Substitutions in a minibinder against a putative Se/S carrier protein-like domain

The target was a putative Se/S carrier protein-like domain-containing protein from the Terrabacteria group.

Target sequence: MLDGLFTFFASHHAIRADKTLRDAGMESALIAGPKELSPNCGTAVRFDFRERDRALALLATKHVEVDAVHPYTPRTDDWRERRPAWRRTRSR

Starting binder sequence: SNEEDLDDLSAKDLIRLIEVIILRLEEDPDNPHLIRELARLLRRLREKAAGGSEEIRRQARELLRPYRRVMRRYGRRRAEAARRAAAQ

Co-folded model of the target and the binder:
Amino acid sequence: MLDGLFTFFASHHAIRADKTLRDAGMESALIAGPKELSPNCGTAVRFDFRERDRALALLATKHVEVDAVHPYTPRTDDWRERRPAWRRTRSR
Amino acid sequence: SNEEDLDDLSAKDLIRLIEVIILRLEEDPDNPHLIRELARLLRRLREKAAGGSEEIRRQARELLRPYRRVMRRYGRRRAEAARRAAAQ
């Protein structure tokens, strides 16, 4: 259900957006920005596209600058779904 | 972004950004903007982690291996591209 994408001009806006949406109880994910949608910034935020009006209002209250809002269907090999090898479970 | 944009980010924020950019570089390994951004973020993280908790310092150290892997991959790909250009 995260079928929306916010793009940004800078990484600090992306992470503030993710935190803002999550703090408001909305599901979001900070991802590597797709090249075709986010060529100027390496980070973007997935969110529920049905919530776009509420999300934009929240981001505005936090002075988060958004570049664009897109519908976004993750590809079947979405790198967001991969767990990084260095984050695998460690024993004590 | 410049260093001022990173000043208000916590060490945890920087770790999250670094993880995301490393993942983007797995799919876009020749992107010099991402390489520069990664280096900036890691430099800032090391500065913030020096005064952070042991958990934050541990997480920062854990990023060094994937960071070095990404940088070596970038270097190999640039060297390959330079060889091809020289052969033209």

All structures and binding outcomes described here come from computation, not from experimental measurement.

Variant 1. D28N was predicted to be deleterious, so the starting design remained the reference. Binder Asp28, in the loop after helix 2, had rested against target Lys35, whereas asparagine made no consistent contact. A negative charge probably suited that lysine better than a neutral amide.

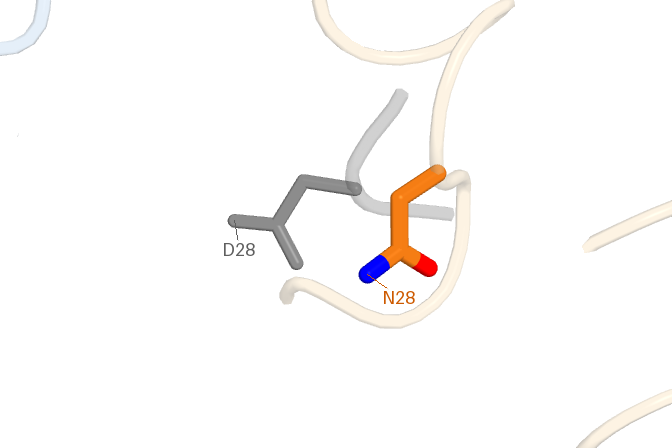
D28N, with the old binder overlaid on the new pose and no target residue near enough to draw; close-ups show old side chains gray, new ones orange and target residues blue. Each close-up shows one of several predicted models, with close polar atoms joined by dashes; some don't hold up in repeat predictions, and the text doesn't count them.

Variant 2. S1E/L34Y scored far below the reference and was dropped. Binder Ser1 had no regular target partner, and Leu34 in helix 3 only grazed target Gly42. The variant could not be docked with confidence. Tyrosine may have been too bulky beside that target loop, but the substitutions were not separated.

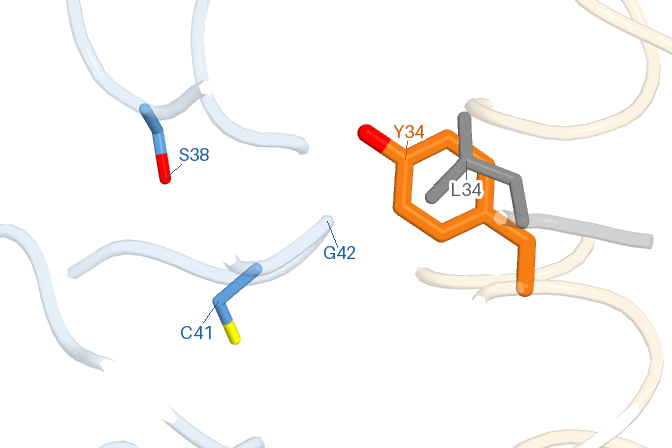
L34Y near target Ser38, Cys41 and Gly42.

Variant 3. R24K/E27L was far less likely to bind, by the model, and was discarded. In binder helix 2, Arg24 had hydrogen-bonded to the backbone of target Gly33 and leaned on Lys35, while Glu27 met target Trp79 and Arg82. No reliable pose emerged. Lysine lacks arginine's spread of hydrogen-bond donors and leucine cannot form a salt bridge, so either could have contributed.

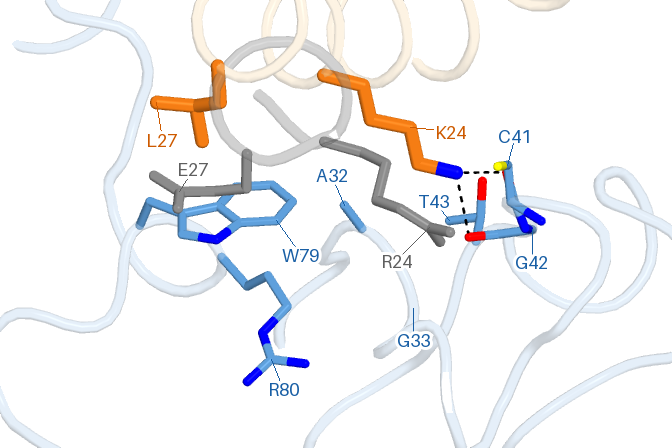
R24K/E27L with target Gly33, Cys41, Gly42 and Trp79.

Variant 4. D13E/E62G was predicted to bind more tightly and became the reference. At the start of binder helix 2, Glu13 kept the contact with target Ile15 but not the salt bridge to Lys19. In helix 4, Gly62 gave up salt bridges to target Arg87 and Arg90 and only brushed Trp86. These losses did not explain the gain, but suggested that the ion pairs were dispensable.

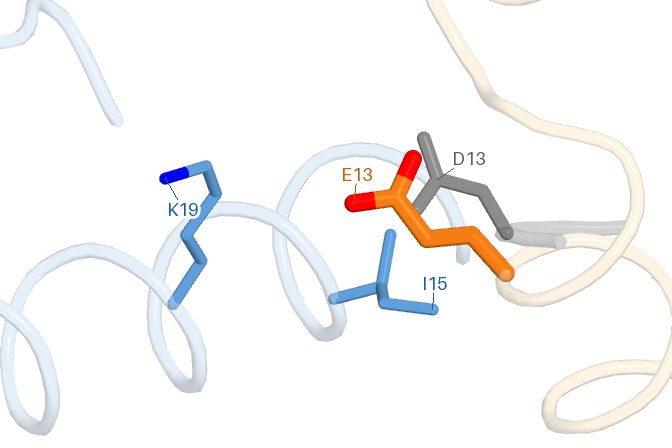
D13E beside target Ile15 and Lys19.

Variant 5. I21M was predicted to be beneficial and was carried forward. Both side chains lay against target Gly42 from binder helix 2, and binder His33 gained a hydrogen bond to the backbone of target Asn40. Unbranched, flexible methionine may have fitted the target loop more comfortably.

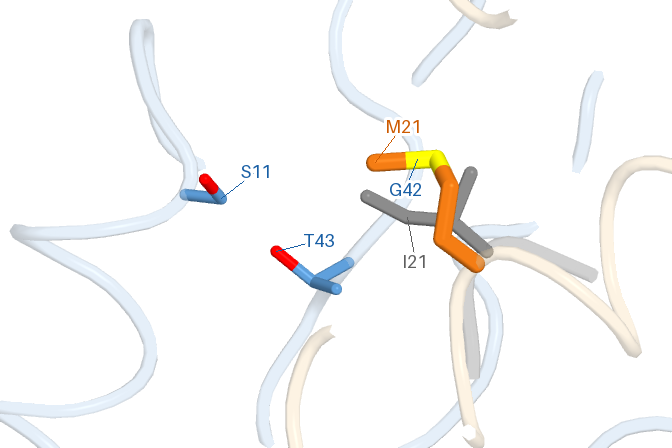
I21M with target Ser11, Gly42 and Thr43.

Variant 6. E13N/L63Q was predicted to bind much worse and was not kept. Binder Asn13 still touched target Ile15, but Gln63 in helix 4 only skimmed target Trp86, against which leucine had packed. Binder Arg16 lost target Ile15, and binder Arg24 lost its hydrogen bonds to target Ser38 and Cys41. Replacing a hydrophobic side chain with a polar one may have loosened the arrangement, though E13N could also have mattered.

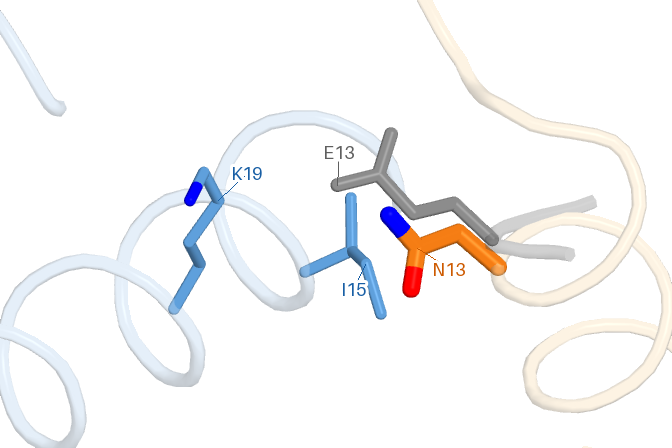
E13N beside target Ile15 and Lys19.

Variant 7. E27N scored below the reference, which stood. At the end of binder helix 2, asparagine still met target Trp79 but lacked glutamate's salt bridge to Arg82. The hydrogen bond from binder Glu37 to target Ser11 also disappeared. Both the length and the charge of glutamate may have been useful here.

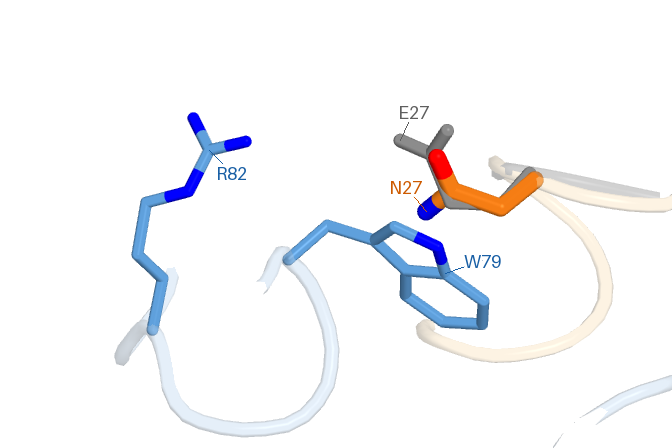
E27N with target Trp79 and Arg82.

Variant 8. L23W was predicted to be strongly deleterious and was rejected. Binder Leu23 in helix 2 had sat against target Ala32, Trp79 and Arg80. Tryptophan kept Trp79 but exchanged the others for Arg83 and Pro84, while binder Arg24 lost its backbone hydrogen bonds to target Gly33, Ser38 and Cys41. The large ring probably pushed the helix away from that loop.

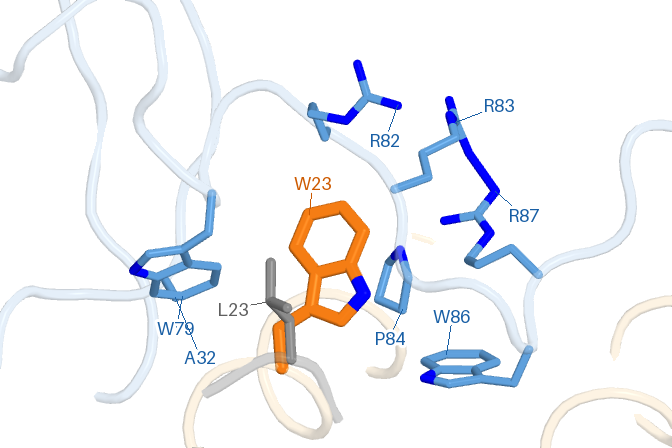
L23W among target Ala32, Trp79, Arg83 and Pro84.

Variant 9. V20I/M21I/R77A was predicted to bind more weakly and was set aside. Binder Ile20, like valine, covered target Leu30, Ile31, Ala32 and Thr43, and binder position 77 stayed out of the interface. Binder Ile21 still met target Gly42, but the His33 bond gained in variant 5 vanished. Binder Arg16 traded its salt bridge with target Asp18 for a hydrogen bond to the Leu30 backbone. Reversing I21M plausibly explained part of the decline.

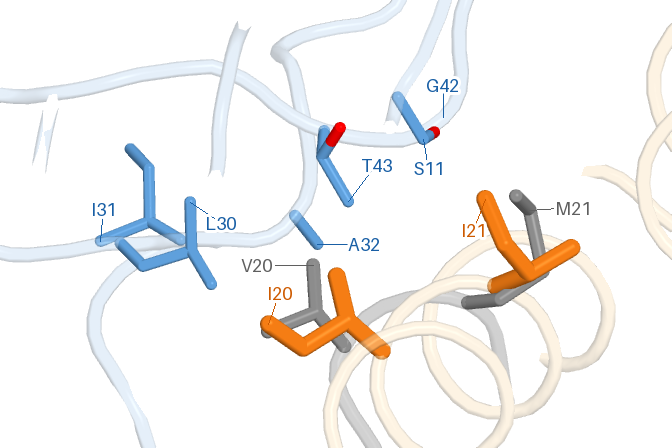
V20I/M21I with target Leu30, Ile31, Ala32, Gly42 and Thr43.

Variant 10. D5E/L23I/R44H scored above the reference and replaced it. In binder helix 1, Asp5 had hardly reached target His12 and Arg16, whereas the longer Glu5 packed on the histidine and formed a salt bridge with the arginine. Binder Ile23 retained target Ala32 and Trp79 but not Arg80, and binder position 44 had no lasting contact either way. The new ion pair was a plausible source of the gain, although it was not tested alone.

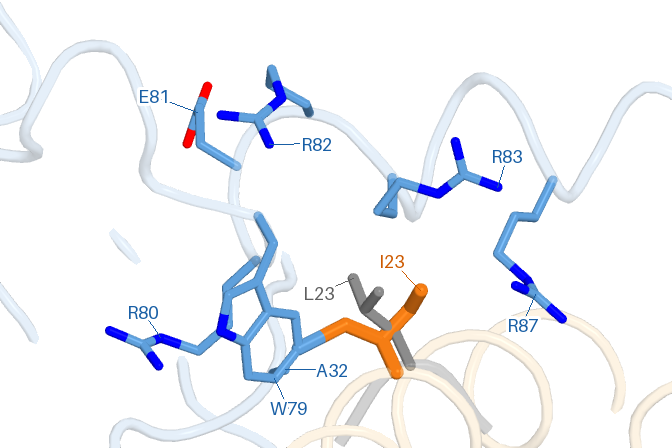
L23I with target Ala32, Trp79 and Arg80.

Variant 11. N2V/V20I/E27N was less likely to bind, by the model, and was not adopted. Binder Val2 in helix 1 sat more firmly on target His12 than asparagine had. However, binder Ile20 lost target Ile31, and binder Asn27 left target Trp79 and only grazed Lys35. E27N had already been unfavorable alone, so the cost of V20I was uncertain.

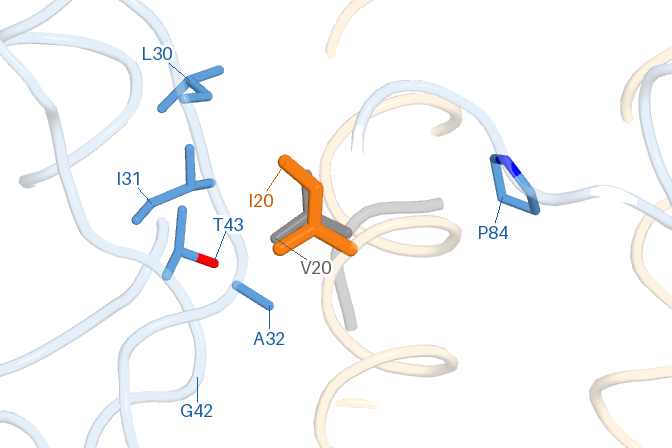
V20I with target Leu30, Ile31, Ala32 and Thr43.

Variant 12. L17Y/R24P/E27Q was predicted to bind far more weakly and was abandoned. The binder took a different pose. Its Tyr17 in helix 2 met target His12 and Ile15, where leucine had covered Ser11, Ile15 and Thr43, and its Gln27 moved from target Trp79 to Ile31 and Ala32. Binder Pro24 touched target Ala32 and Thr43 but could not reproduce arginine's hydrogen bonds to the Gly33, Ser38, Pro39 and Cys41 backbone. Proline may also have distorted the helix.

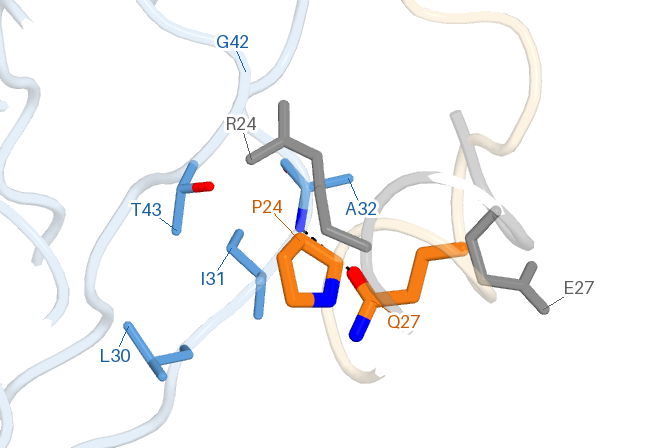
R24P/E27Q with target Ile31, Ala32 and Thr43, the old binder overlaid on the new pose.

Variant 13. R16K/L17E/G62N scored well below the reference and was dropped. Binder Lys16 in helix 2 preserved the salt bridge to target Asp18, and binder Glu17 hydrogen-bonded to target Ser11 and Thr43, but both lost target Ile15. Binder Asn62 scarcely met target Trp86, and the salt bridge from binder Glu5 to target Arg16 was gone. The new polar bonds probably could not repay burying a charge and uncovering a hydrophobic residue.

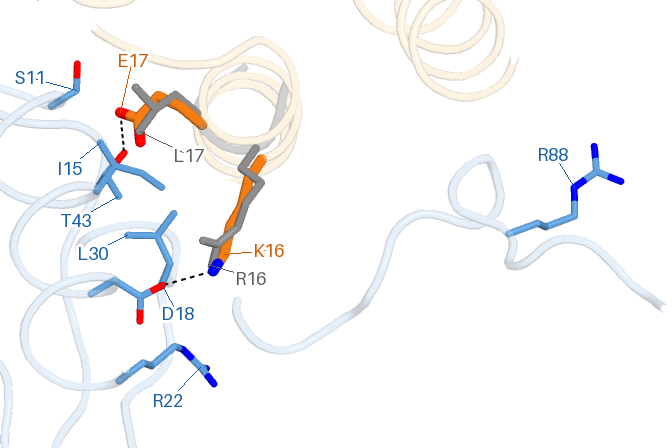
R16K/L17E with target Ser11, Ile15, Asp18 and Thr43.

Variant 14. With E27N/H33P, the model predicted worse binding, and the reference was retained. Binder Asn27 stayed on target Trp79 and made a backbone hydrogen bond with Lys35, but binder Asp28 lost its salt bridge to that lysine. Binder position 33 in helix 3 had no persistent contact before or after. This reference lacked the salt bridge from binder Glu27 to target Arg82, so losing that pair could not explain every E27N result.

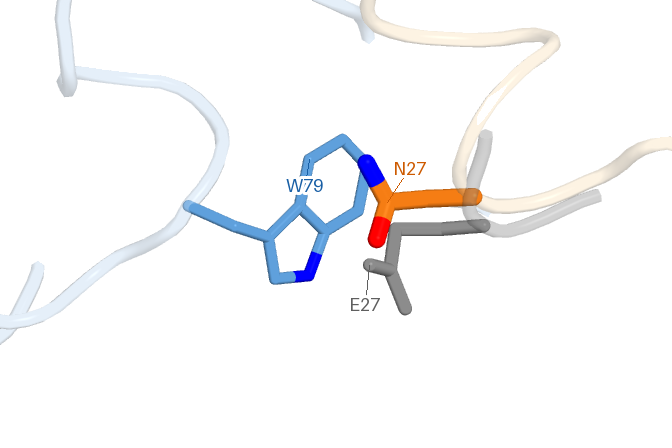
E27N beside target Trp79.

Variant 15. M21I/A87L was predicted to be deleterious and was not carried forward. Binder Ile21 touched target Thr43 as well as Gly42, but binder Leu34 came away from Gly42. Binder position 87, near the end of helix 4, remained clear of the target. As in variants 5 and 9, the design with methionine scored higher, despite isoleucine's added contact here.

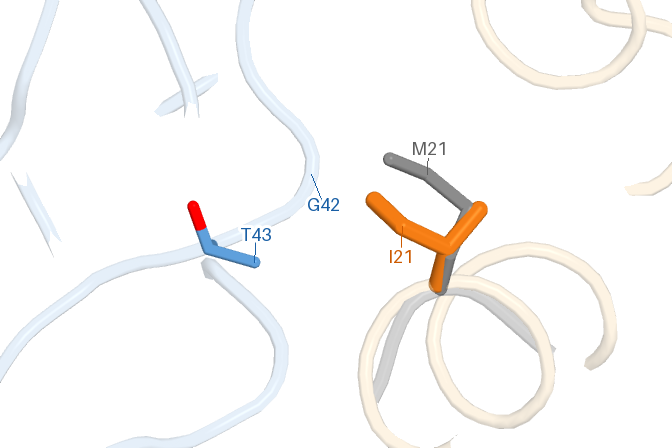
M21I with target Gly42 and Thr43.

Variant 16. L9M/E13M/R16D was much less likely to bind, by the model, and was discarded. Binder Met9, in the loop before helix 2, and Met13 both kept target Ile15, and Met9 added target His12. Binder Asp16 paired with target Arg87, giving up arginine's salt bridge to Asp18 and its packing on Ile15 and Leu30. The short acid probably suited neither that negative charge nor those hydrophobic neighbors, although R16D was not isolated.

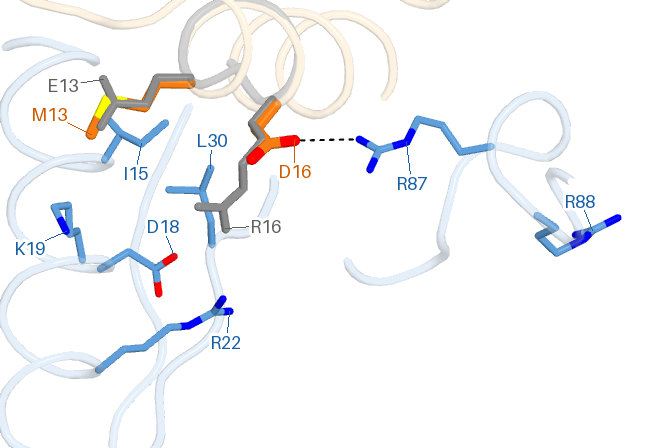
E13M/R16D with target Ile15, Asp18, Leu30 and Arg87.

Variant 17. R24N was predicted to bind far worse, leaving the reference unchanged. Binder Asn24 touched target Ala32 and hydrogen-bonded to the Gly42 backbone, but lost arginine's bonds to Gly33, Ser38, Pro39 and Cys41. Binder Ile23 and Leu34 also lost their contacts with target Ala32 and Gly42, respectively. Together with the lysine and proline variants, this suggested that the loop needed both arginine's reach and its guanidinium group.

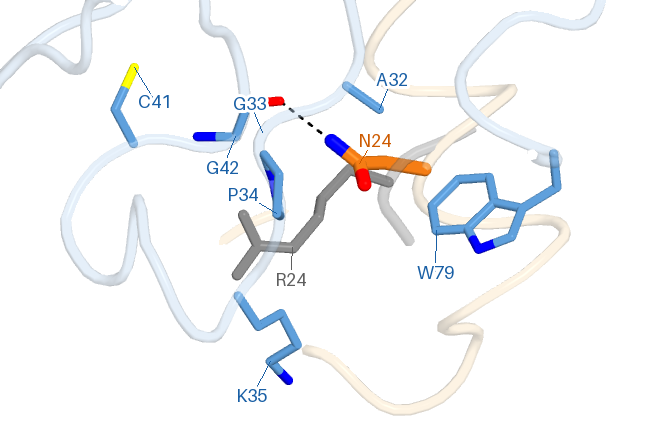
R24N with target Gly33, Lys35, Cys41 and Gly42.

The best design was variant 10, carrying D5E/D13E/I21M/L23I/R44H/E62G. It was predicted to bind far better than the starting design, with a confidently modelled interface.

Final binder sequence: SNEEELDDLSAKELIRLIEVMIIRLEEDPDNPHLIRELARLLRHLREKAAGGSEEIRRQARGLLRPYRRVMRRYGRRRAEAARRAAAQ

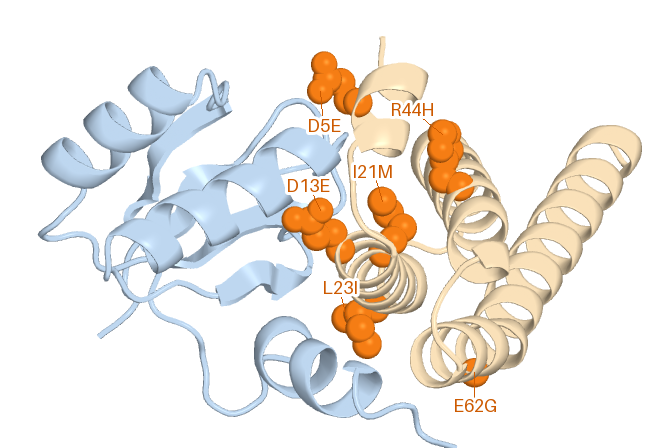
The final complex, with the target pale blue, the binder pale orange and side chains that differ from the start shown as orange spheres.

Overall, the predictions favored an interface carried by binder helix 2. Arg24 was its clearest requirement, bonding to the backbone of the target loop running from Gly33 to Gly42. Modest hydrophobic side chains did best around it: Leu17 on target Ser11, Ile15 and Thr43, Val20 on the Leu30 to Ala32 strand, Met21 on Gly42, and isoleucine or leucine at position 23 on Ala32 and Trp79. At the edges, the model favored binder Glu5 opposite target Arg16, binder Arg16 opposite target Asp18, binder Glu27 against target Trp79, and binder Asp28 beside target Lys35.

The predictions argued against replacing binder Arg24, placing tryptophan at position 23, returning to isoleucine at 21, or using asparagine at 27 or 28. With less certainty, because the substitutions came in groups, they also disfavored an acid at binder position 16 or 17, tyrosine at 17 or 34, and glutamine at 63.